# Nanobody mutations against a Leptospira KTSC domain protein

Target, the KTSC domain protein: MLIKTEFSAVDRTLERHFVTSPLIKAIGYDTETRTLEIEFHTDEILTYREISFDVYVTFMAAPSKAEFWQLYIK

Starting nanobody (VHH): QVKLQESGGGLVQPGGSLRLSCASSVPLSRFLVMGWYRQAPGKQRELVAGIASDGTTYYADSVKGRFTISRDDAKNTVFLQMNSLTTEDTAVYYCNAIELARGELYRYWGQGTQVTVSS

Structure prediction before any mutation:
């Protein structure tokens, strides 16, 4: 399932994917800007820059998104 | 001890195809994700394709539609089918596997196989 977020000032569309997690609602990644977005069930969105594609891929494969975020992203 | 061995590299003309193989000394079910990275001279190593344990695949934008990653669990082998090759695909290609065990990530690398795309 895809959630699209558009940032009007920069003409950018970032797609987020729903994940199964008690904390994290959706995760998105922009390969051009190397930017990771994490949407929480509280509707807060955190943005992380300088995230490599391989970190994003590993994040999406992790069995616990919340634990991976805490140990390797945050 | 995990060992990854790549094969299938070589010299190919632009527009051609190659199929890379990565044999694992252990079952692929141990790995969270396996992938192919490449490194061209003077450039950083980059992930070009990945495959997770549930079969989900990921591709760098530069190779989408041209490269296909797949796995054969019975043979403990991951493949990269590379089509419509260009000189920009020239690099050493590395097999990589990531294992999550007891809350720790472990990374394993092959020795690499050279792919050269040249007229």
């Amino acid at each position: 399932m895809l959630i699209k977020t558009e940032f009007s000032a920069v003409d950018r569309t970032l797609e987020r994917h729903f994940v199964t997690s008690p904390l994290i609602k959706a995760i998105g990644y922009d390969t051009e800007t190397r930017t990771l977005e994490i949407e929480f069930h509280t509707d807060e969105i955190l943005t992380y820059r300088e995230i490599s594609f391989d970190v994003y891929v590993t994040f999406m494969a992790a069995p616990s998104k919340a634990e991976f975020w805490q140990l390797y992203i945050k | 001890q995990v060992k990854l061995q790549e094969s299938g590299g070589g010299l190919v003309q632009p527009g051609g195809s190659l199929r890379l193989s990565c044999a694992s000394s252990v079952p692929l079910s141990r790995f969270l994700v396996m992938g192919w990275y490449r490194q061209a001279p003077g450039k950083q190593r980059e992930l070009v394709a990945g495959i997770a344990s549930d079969g989900t695949t990921y591709y760098a934008d530069s190779v989408k539609g041209r490269f296909t990653i797949s796995r054969d669990d019975a043979k403990n082998t991951v493949f990269l089918q590379m089509n419509s090759l260009t000189t920009e695909d020239t690099a050493v290609y590395y097999c990589n596997a990531i294992e999550l065990a007891r809350g720790e990530l472990y990374r394993y690398w092959g020795q690499g196989t050279q792919v050269t795309v040249s007229s």

The site is mostly helical, spanning target Phe53 to Ala61 and Glu67 to Tyr72, with Thr31, Ala62 and Pro63 in loops. The binder's framework and CDR2 cover target Phe53, Asp54, Val57 and Met60, while CDR1 meets Ala61 and Ala62. CDR3 reaches target Asp54, Thr58, Pro63, Phe68 and Tyr72.

All structures and binding effects described here are computed, not measured. Each trial mutates the template, meaning the best binder so far, and is compared with it. Numbering is sequential along each chain, without an antibody numbering scheme.

## CDR1 and CDR3 around target Ala61 and Pro63

Trial 1. Under Leu32 to Ile, predicted affinity moves upward. Leucine packs on target Ala61 and Ala62, whereas isoleucine only grazes that region, but binder Val33 gains contact with Ala61. Branching closer to the backbone may seat the loop better. Ile32 enters the template.

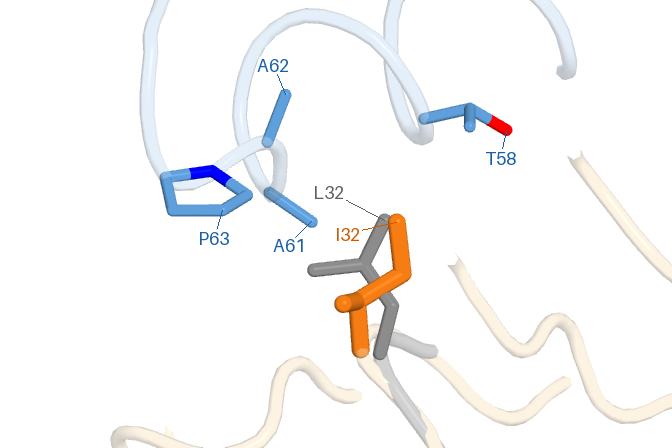
Leu32 to Ile beside target Thr58, Ala61, Ala62 and Pro63, with the old side chain gray, the new one orange and target residues blue. The close-ups each come from a single predicted structure, whose polar contacts are dashed; only those that persist from model to model count as bonds in the text.

Trial 2. With Leu100 to Phe, the binder is predicted to bind about as before. The ring keeps the contact with target Pro63 and reaches Glu67, and binder Ile32 settles on target Ala61. Extra nonpolar surface beside a carboxylate apparently offers little, and the template stands.

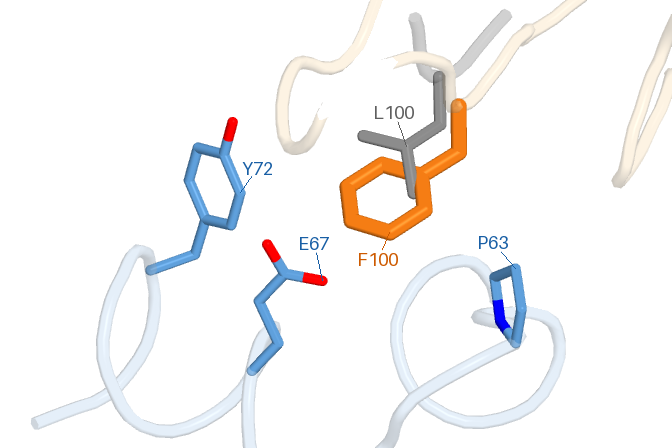
Leu100 to Phe with target Pro63, Glu67 and Tyr72.

Trial 3. The modelled complex bearing Leu105 to Trp is likely looser than the template's. Tryptophan keeps leucine's contacts with target Phe68 and Tyr72 and adds Thr58 and Ala62, while binder Tyr58 picks up target Phe53. The added contacts do not explain the loss, though the rigid indole may fit poorly. Leu105 stays.

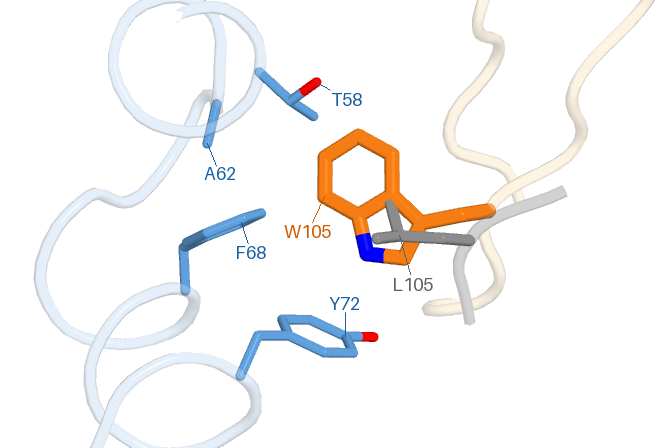
Leu105 to Trp among target Thr58, Ala62, Phe68 and Tyr72.

Trial 4. Val33 to Leu has essentially no predicted effect on binding. The longer side chain extends from target Ala61 to Val57 and Thr58, but binder Tyr37 loses its hydrogen bond to target Asp54. The two changes may cancel, and the template keeps Val33.

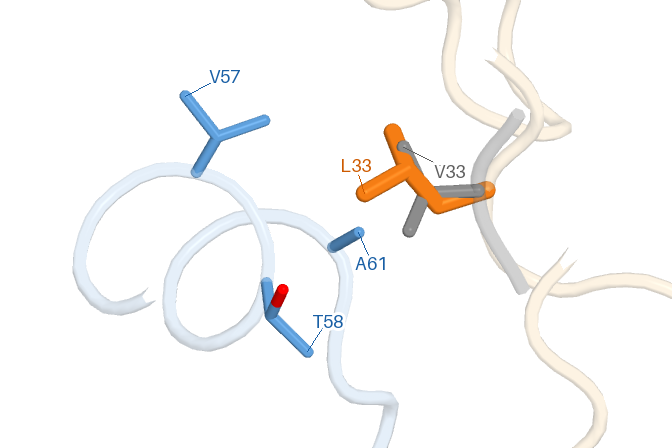
Val33 to Leu against target Val57, Thr58 and Ala61.

Trial 5. Once Leu100 to Tyr is made, the binder is expected to grip more tightly. Leucine packs only on target Pro63; tyrosine adds Glu67 and Phe68 and hydrogen-bonds to Glu67. Binder Ile32 also meets target Ala61. Since phenylalanine brings no gain here, the hydroxyl, a good partner for a carboxylate, probably makes the difference. Tyr100 is carried forward.

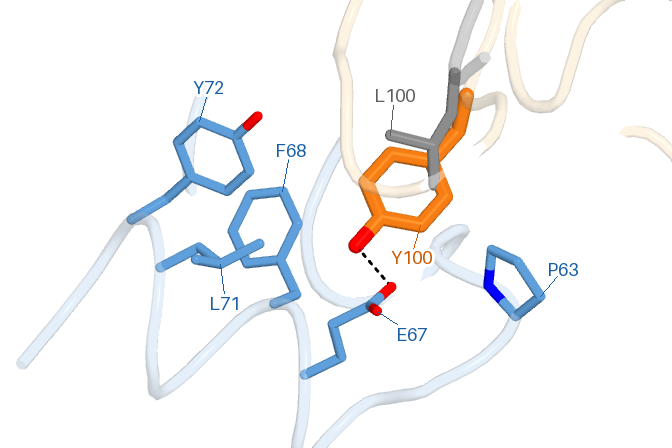
Leu100 to Tyr with target Pro63, Glu67, Phe68 and Tyr72.

## The aromatic patches at target Tyr72 and Phe53

Trial 6. Under Leu105 to Phe, computed affinity falls. The ring still packs on target Phe68 and Tyr72 and adds Ala62, and binder Ile32 reaches target Pro63. However, the backbone hydrogen bonds from binder positions 103 and 105 to Tyr72 disappear. Together with the tryptophan result, this suggests that leucine fits the patch better than a bulky ring. The template is unchanged.

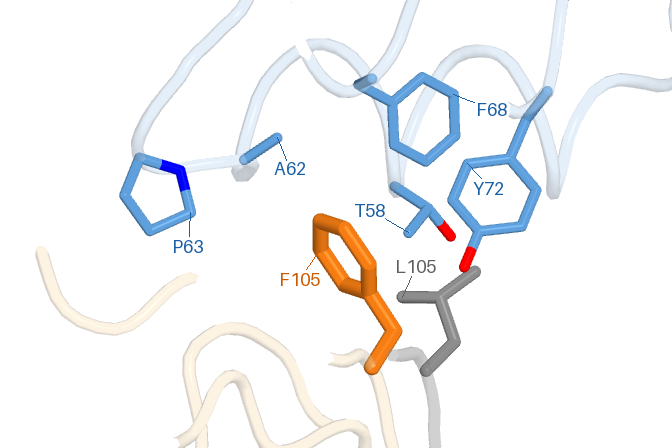
Leu105 to Phe near target Ala62, Phe68 and Tyr72.

Trial 7. Carrying Tyr59 to Phe, the binder is predicted to bind much as before. Either ring only brushes target Phe53, so the hydroxyl seems dispensable. Tyr59 remains for now.

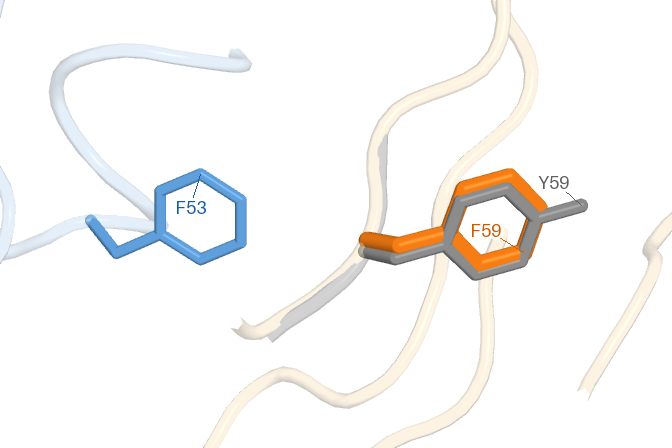
Tyr59 to Phe beside target Phe53.

Trial 8. The complex bearing Ile32 to Leu, Tyr100 to Asp and Leu105 to Phe is predicted to be far looser. Aspartate scarcely reaches target Pro63, loses the hydrogen bond to Glu67 and may repel that acid. Phe105 adds target Thr58 but loses its backbone bond to Tyr72. Leu32 adds target Ala62 while binder Val33 leaves Ala61. All three could contribute, and none is kept.

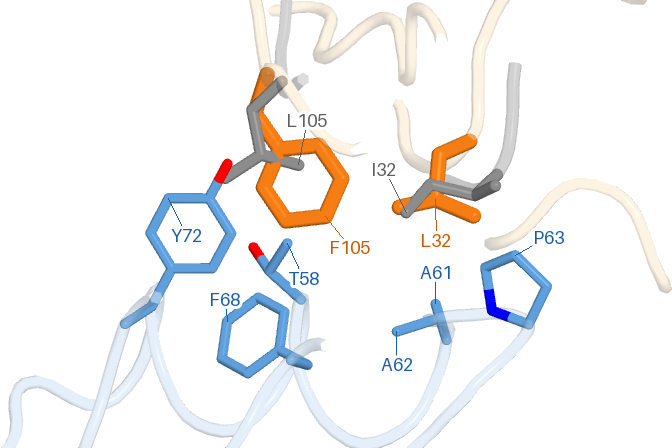
Leu105 to Phe and Ile32 to Leu with target Thr58, Ala61, Ala62, Phe68 and Tyr72.

Trial 9. Tyr59 to Met leaves predicted binding about the same. Methionine, like both rings, lies at the fringe of target Phe53, suggesting that this position contributes little directly. The template stands.

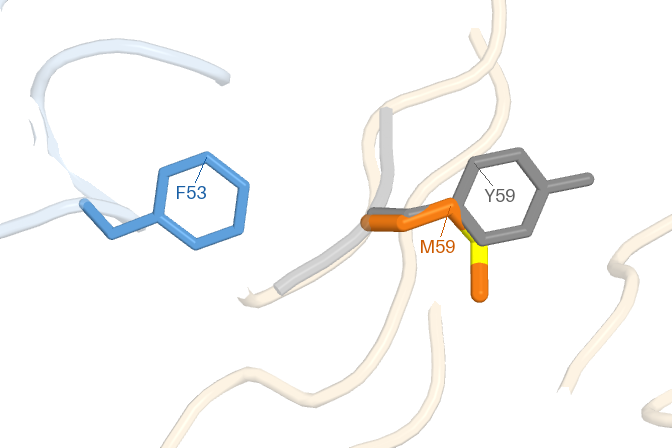
Tyr59 to Met beside target Phe53.

## The three CDRs across the helical face

Trial 10. Once Tyr59 to Gly, Ile98 to Leu and Tyr100 to Asn are made, the expected grip is far looser. No reliable pose emerges, so the new contacts are unknown. Asparagine may be too short to replace tyrosine at target Glu67, leucine may alter packing on Thr58, and glycine may loosen the binder's own fold. The set is dropped.

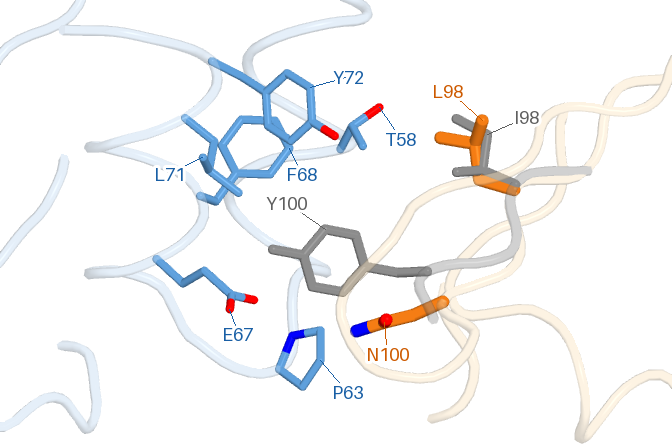
Tyr100 to Asn and Ile98 to Leu, laid onto the template's pose, near target Thr58, Pro63, Glu67 and Phe68.

Trial 11. Under Ile32 to Leu, Tyr58 to Phe and Tyr100 to Leu, predicted affinity drops sharply. Leu100 retains target Pro63 but gives up Glu67 and Phe68, and binder Val33 again leaves target Ala61. Phe58 keeps target Val57 and Met60 but loses Tyr56. Reversing both earlier gains could account for the drop, so the role of the Tyr58 hydroxyl remains open. The template is retained.

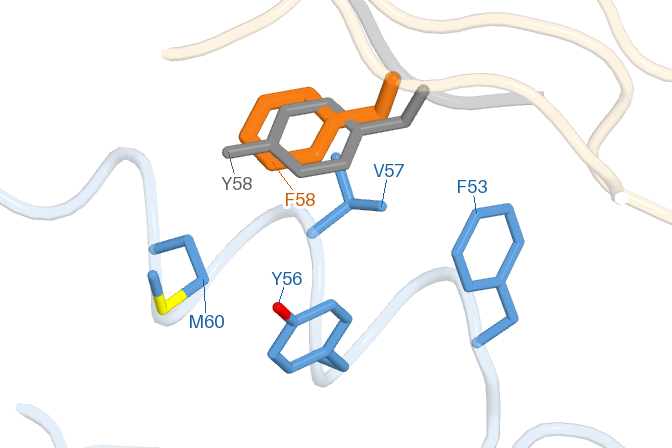
Tyr58 to Phe with target Phe53, Tyr56, Val57 and Met60.

Trial 12. With Ile32 to Leu alone, the binder is predicted to bind less readily. Leucine adds target Ala62 to its contact with Ala61, yet binder Val33 loses Ala61. This mirrors trial 1 and supports the idea that isoleucine helps by positioning its neighbor. Ile32 stays.

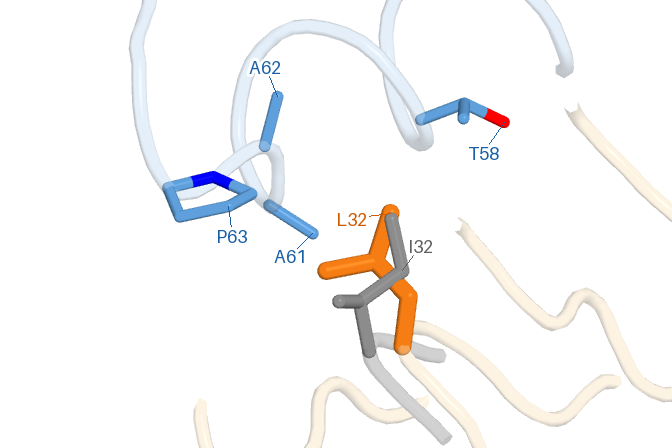
Ile32 to Leu beside target Thr58, Ala61, Ala62 and Pro63.

## CDR1, CDR2 and CDR3 around target Asp54 and Val57

Trial 13. The complex bearing Tyr58 to Asn, Leu105 to Gly and Arg107 to Ser is computed to be far looser, and the binder cannot be placed with confidence. The mutations remove side chains that cover target Val57 and Met60, pack on Phe68 and Tyr72, and form a salt bridge with Asp54. Their individual costs cannot be separated, and none is adopted.

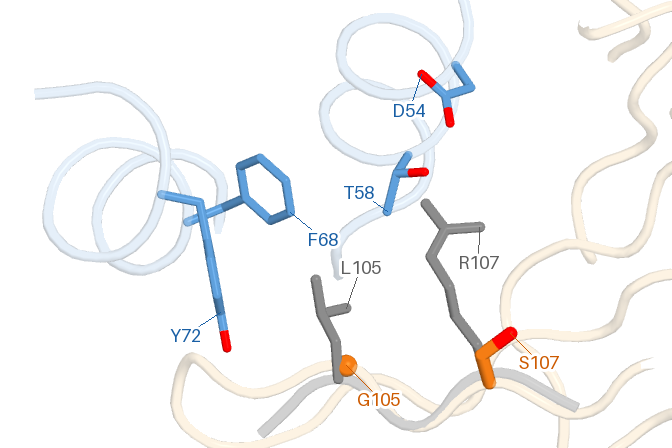
Leu105 to Gly and Arg107 to Ser, laid onto the template's pose, with target Asp54, Thr58, Phe68 and Tyr72.

Trial 14. Val33 to Trp, Glu104 to Val and Arg107 to Asn together are strongly unfavorable in the prediction, again without a dependable pose. Tryptophan may crowd target Ala61, and neutral asparagine cannot form a salt bridge with Asp54. Binder Glu104 has only a marginal contact with target Tyr72 to lose. The cause is unresolved, and the template stands.

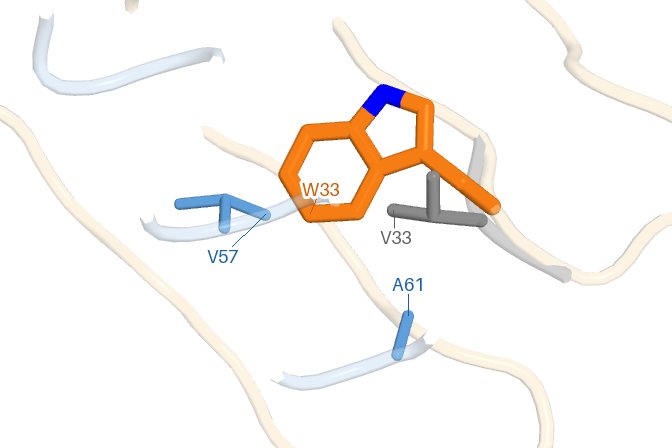
Val33 to Trp, laid onto the template's pose, beside target Val57 and Ala61.

Trial 15. Once Val33 to Leu, Tyr59 to Phe and Arg107 to Lys are made, the binder is expected to grip more tightly. Leu33 spans target Val57 and Ala61, Phe59 still skims Phe53, and binder Asp61 gains packing on target Thr31. Lys107 makes no steady contact, giving up the salt bridge with target Asp54, and binder Ile98 leaves target Thr58. Leu33 and Phe59 are each neutral alone on earlier templates, and Lys107 is untested alone, so the gain cannot be assigned. All three enter the template.

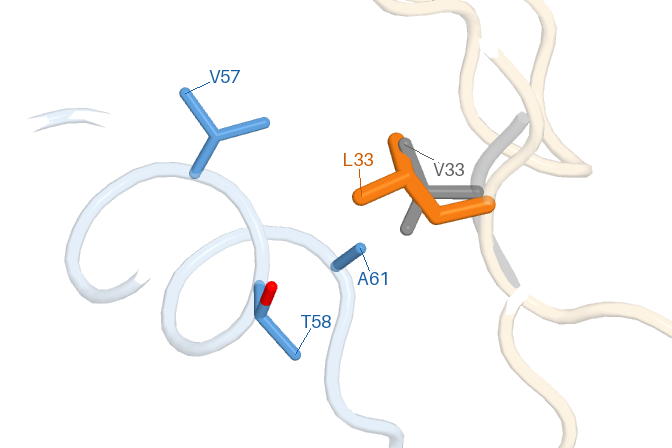
Val33 to Leu with target Val57, Thr58 and Ala61.

Trial 16. Under Leu33 to Phe, modelled affinity falls steeply. The ring keeps target Val57 but loses Ala61. Although binder Ile98 regains target Thr58, binder Tyr58 leaves target Met60, binder Asp61 stops packing on target Thr31, and binder Leu105 loses its backbone bond to target Tyr72. Such scattered losses suggest that an oversized side chain shifts the whole binder. Leu33 stays.

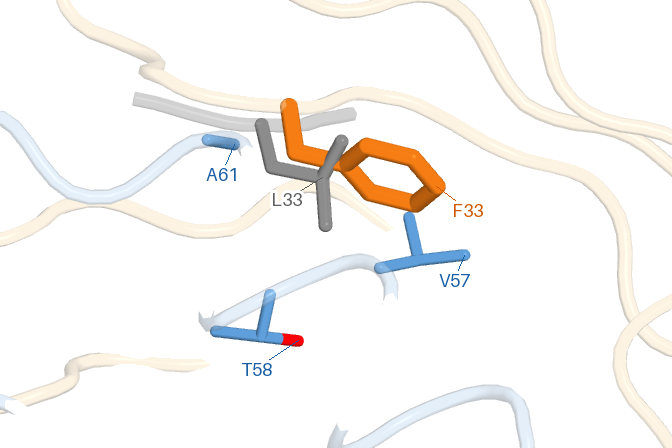
Leu33 to Phe against target Val57, Thr58 and Ala61.

Trial 17. With Ile32 to Gly, Tyr58 to Leu and Tyr100 to Lys, the binder is predicted to bind far less readily, and its pose is uncertain. Glycine removes the side chain lying on target Ala61 and Pro63, and the rings at Met60 and Glu67 are gone too. Lysine could in principle pair with Glu67, but it does not rescue this combination, which is dropped.

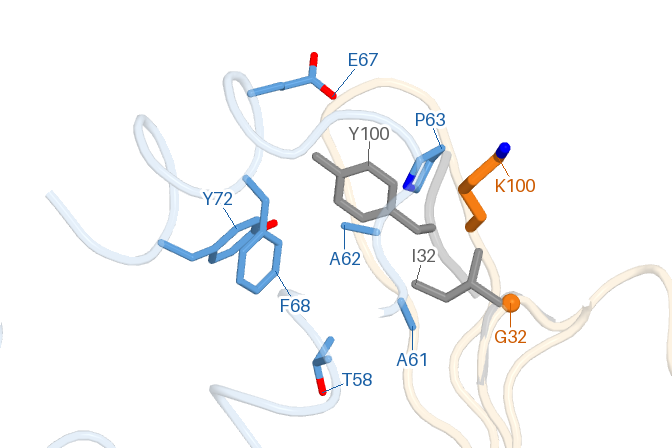
Tyr100 to Lys and Ile32 to Gly, laid onto the template's pose, near target Ala61, Pro63, Glu67 and Phe68.

## What the target wants from a binder

The best design comes from trial 15 and carries Ile32, Leu33, Phe59, Tyr100 and Lys107. Its predicted binding is far better than the starting nanobody's, with moderate confidence in the interface.

Final sequence: QVKLQESGGGLVQPGGSLRLSCASSVPLSRFILMGWYRQAPGKQRELVAGIASDGTTYFADSVKGRFTISRDDAKNTVFLQMNSLTTEDTAVYYCNAIEYARGELYKYWGQGTQVTVSS

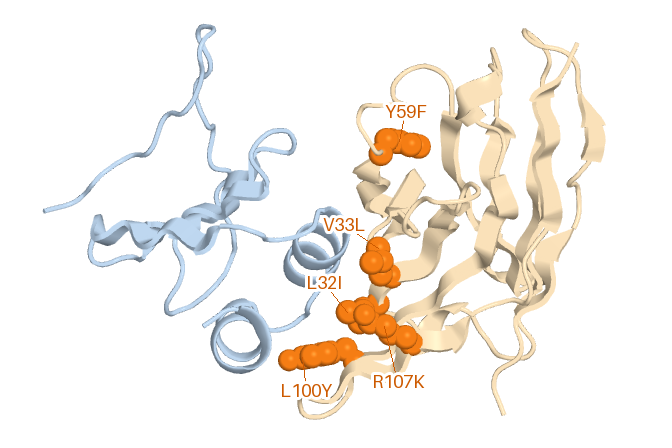
The final complex, with the target pale blue, the binder pale orange and side chains that differ from the start as orange spheres.

The predictions favor compact aliphatic side chains on the target's nonpolar surface: Ile32 at Ala61 and Pro63, leucine or valine at position 33 over Ala61, and Leu105 against Phe68 and Tyr72. At position 100 they favor tyrosine, which can both pack on target Pro63 and hydrogen-bond to Glu67.

Binder Leu47 and Tyr58 cover the patch around target Val57. Hydrogen bonds link binder Tyr37 to target Asp54, binder Asp61 to target Thr31, and the CDR3 backbone to target Tyr72. These contacts look worth preserving, although Tyr37, Leu47 and Asp61 are never mutated and Tyr58 changes only in combinations. Position 59 tolerates phenylalanine or methionine, and the final design does without a salt bridge from position 107.

The predictions argue against leucine at 32, aromatic rings at 33 or 105, and stripping several contacting side chains at once. Against this target, a larger residue that touches more surface often brings no predicted gain.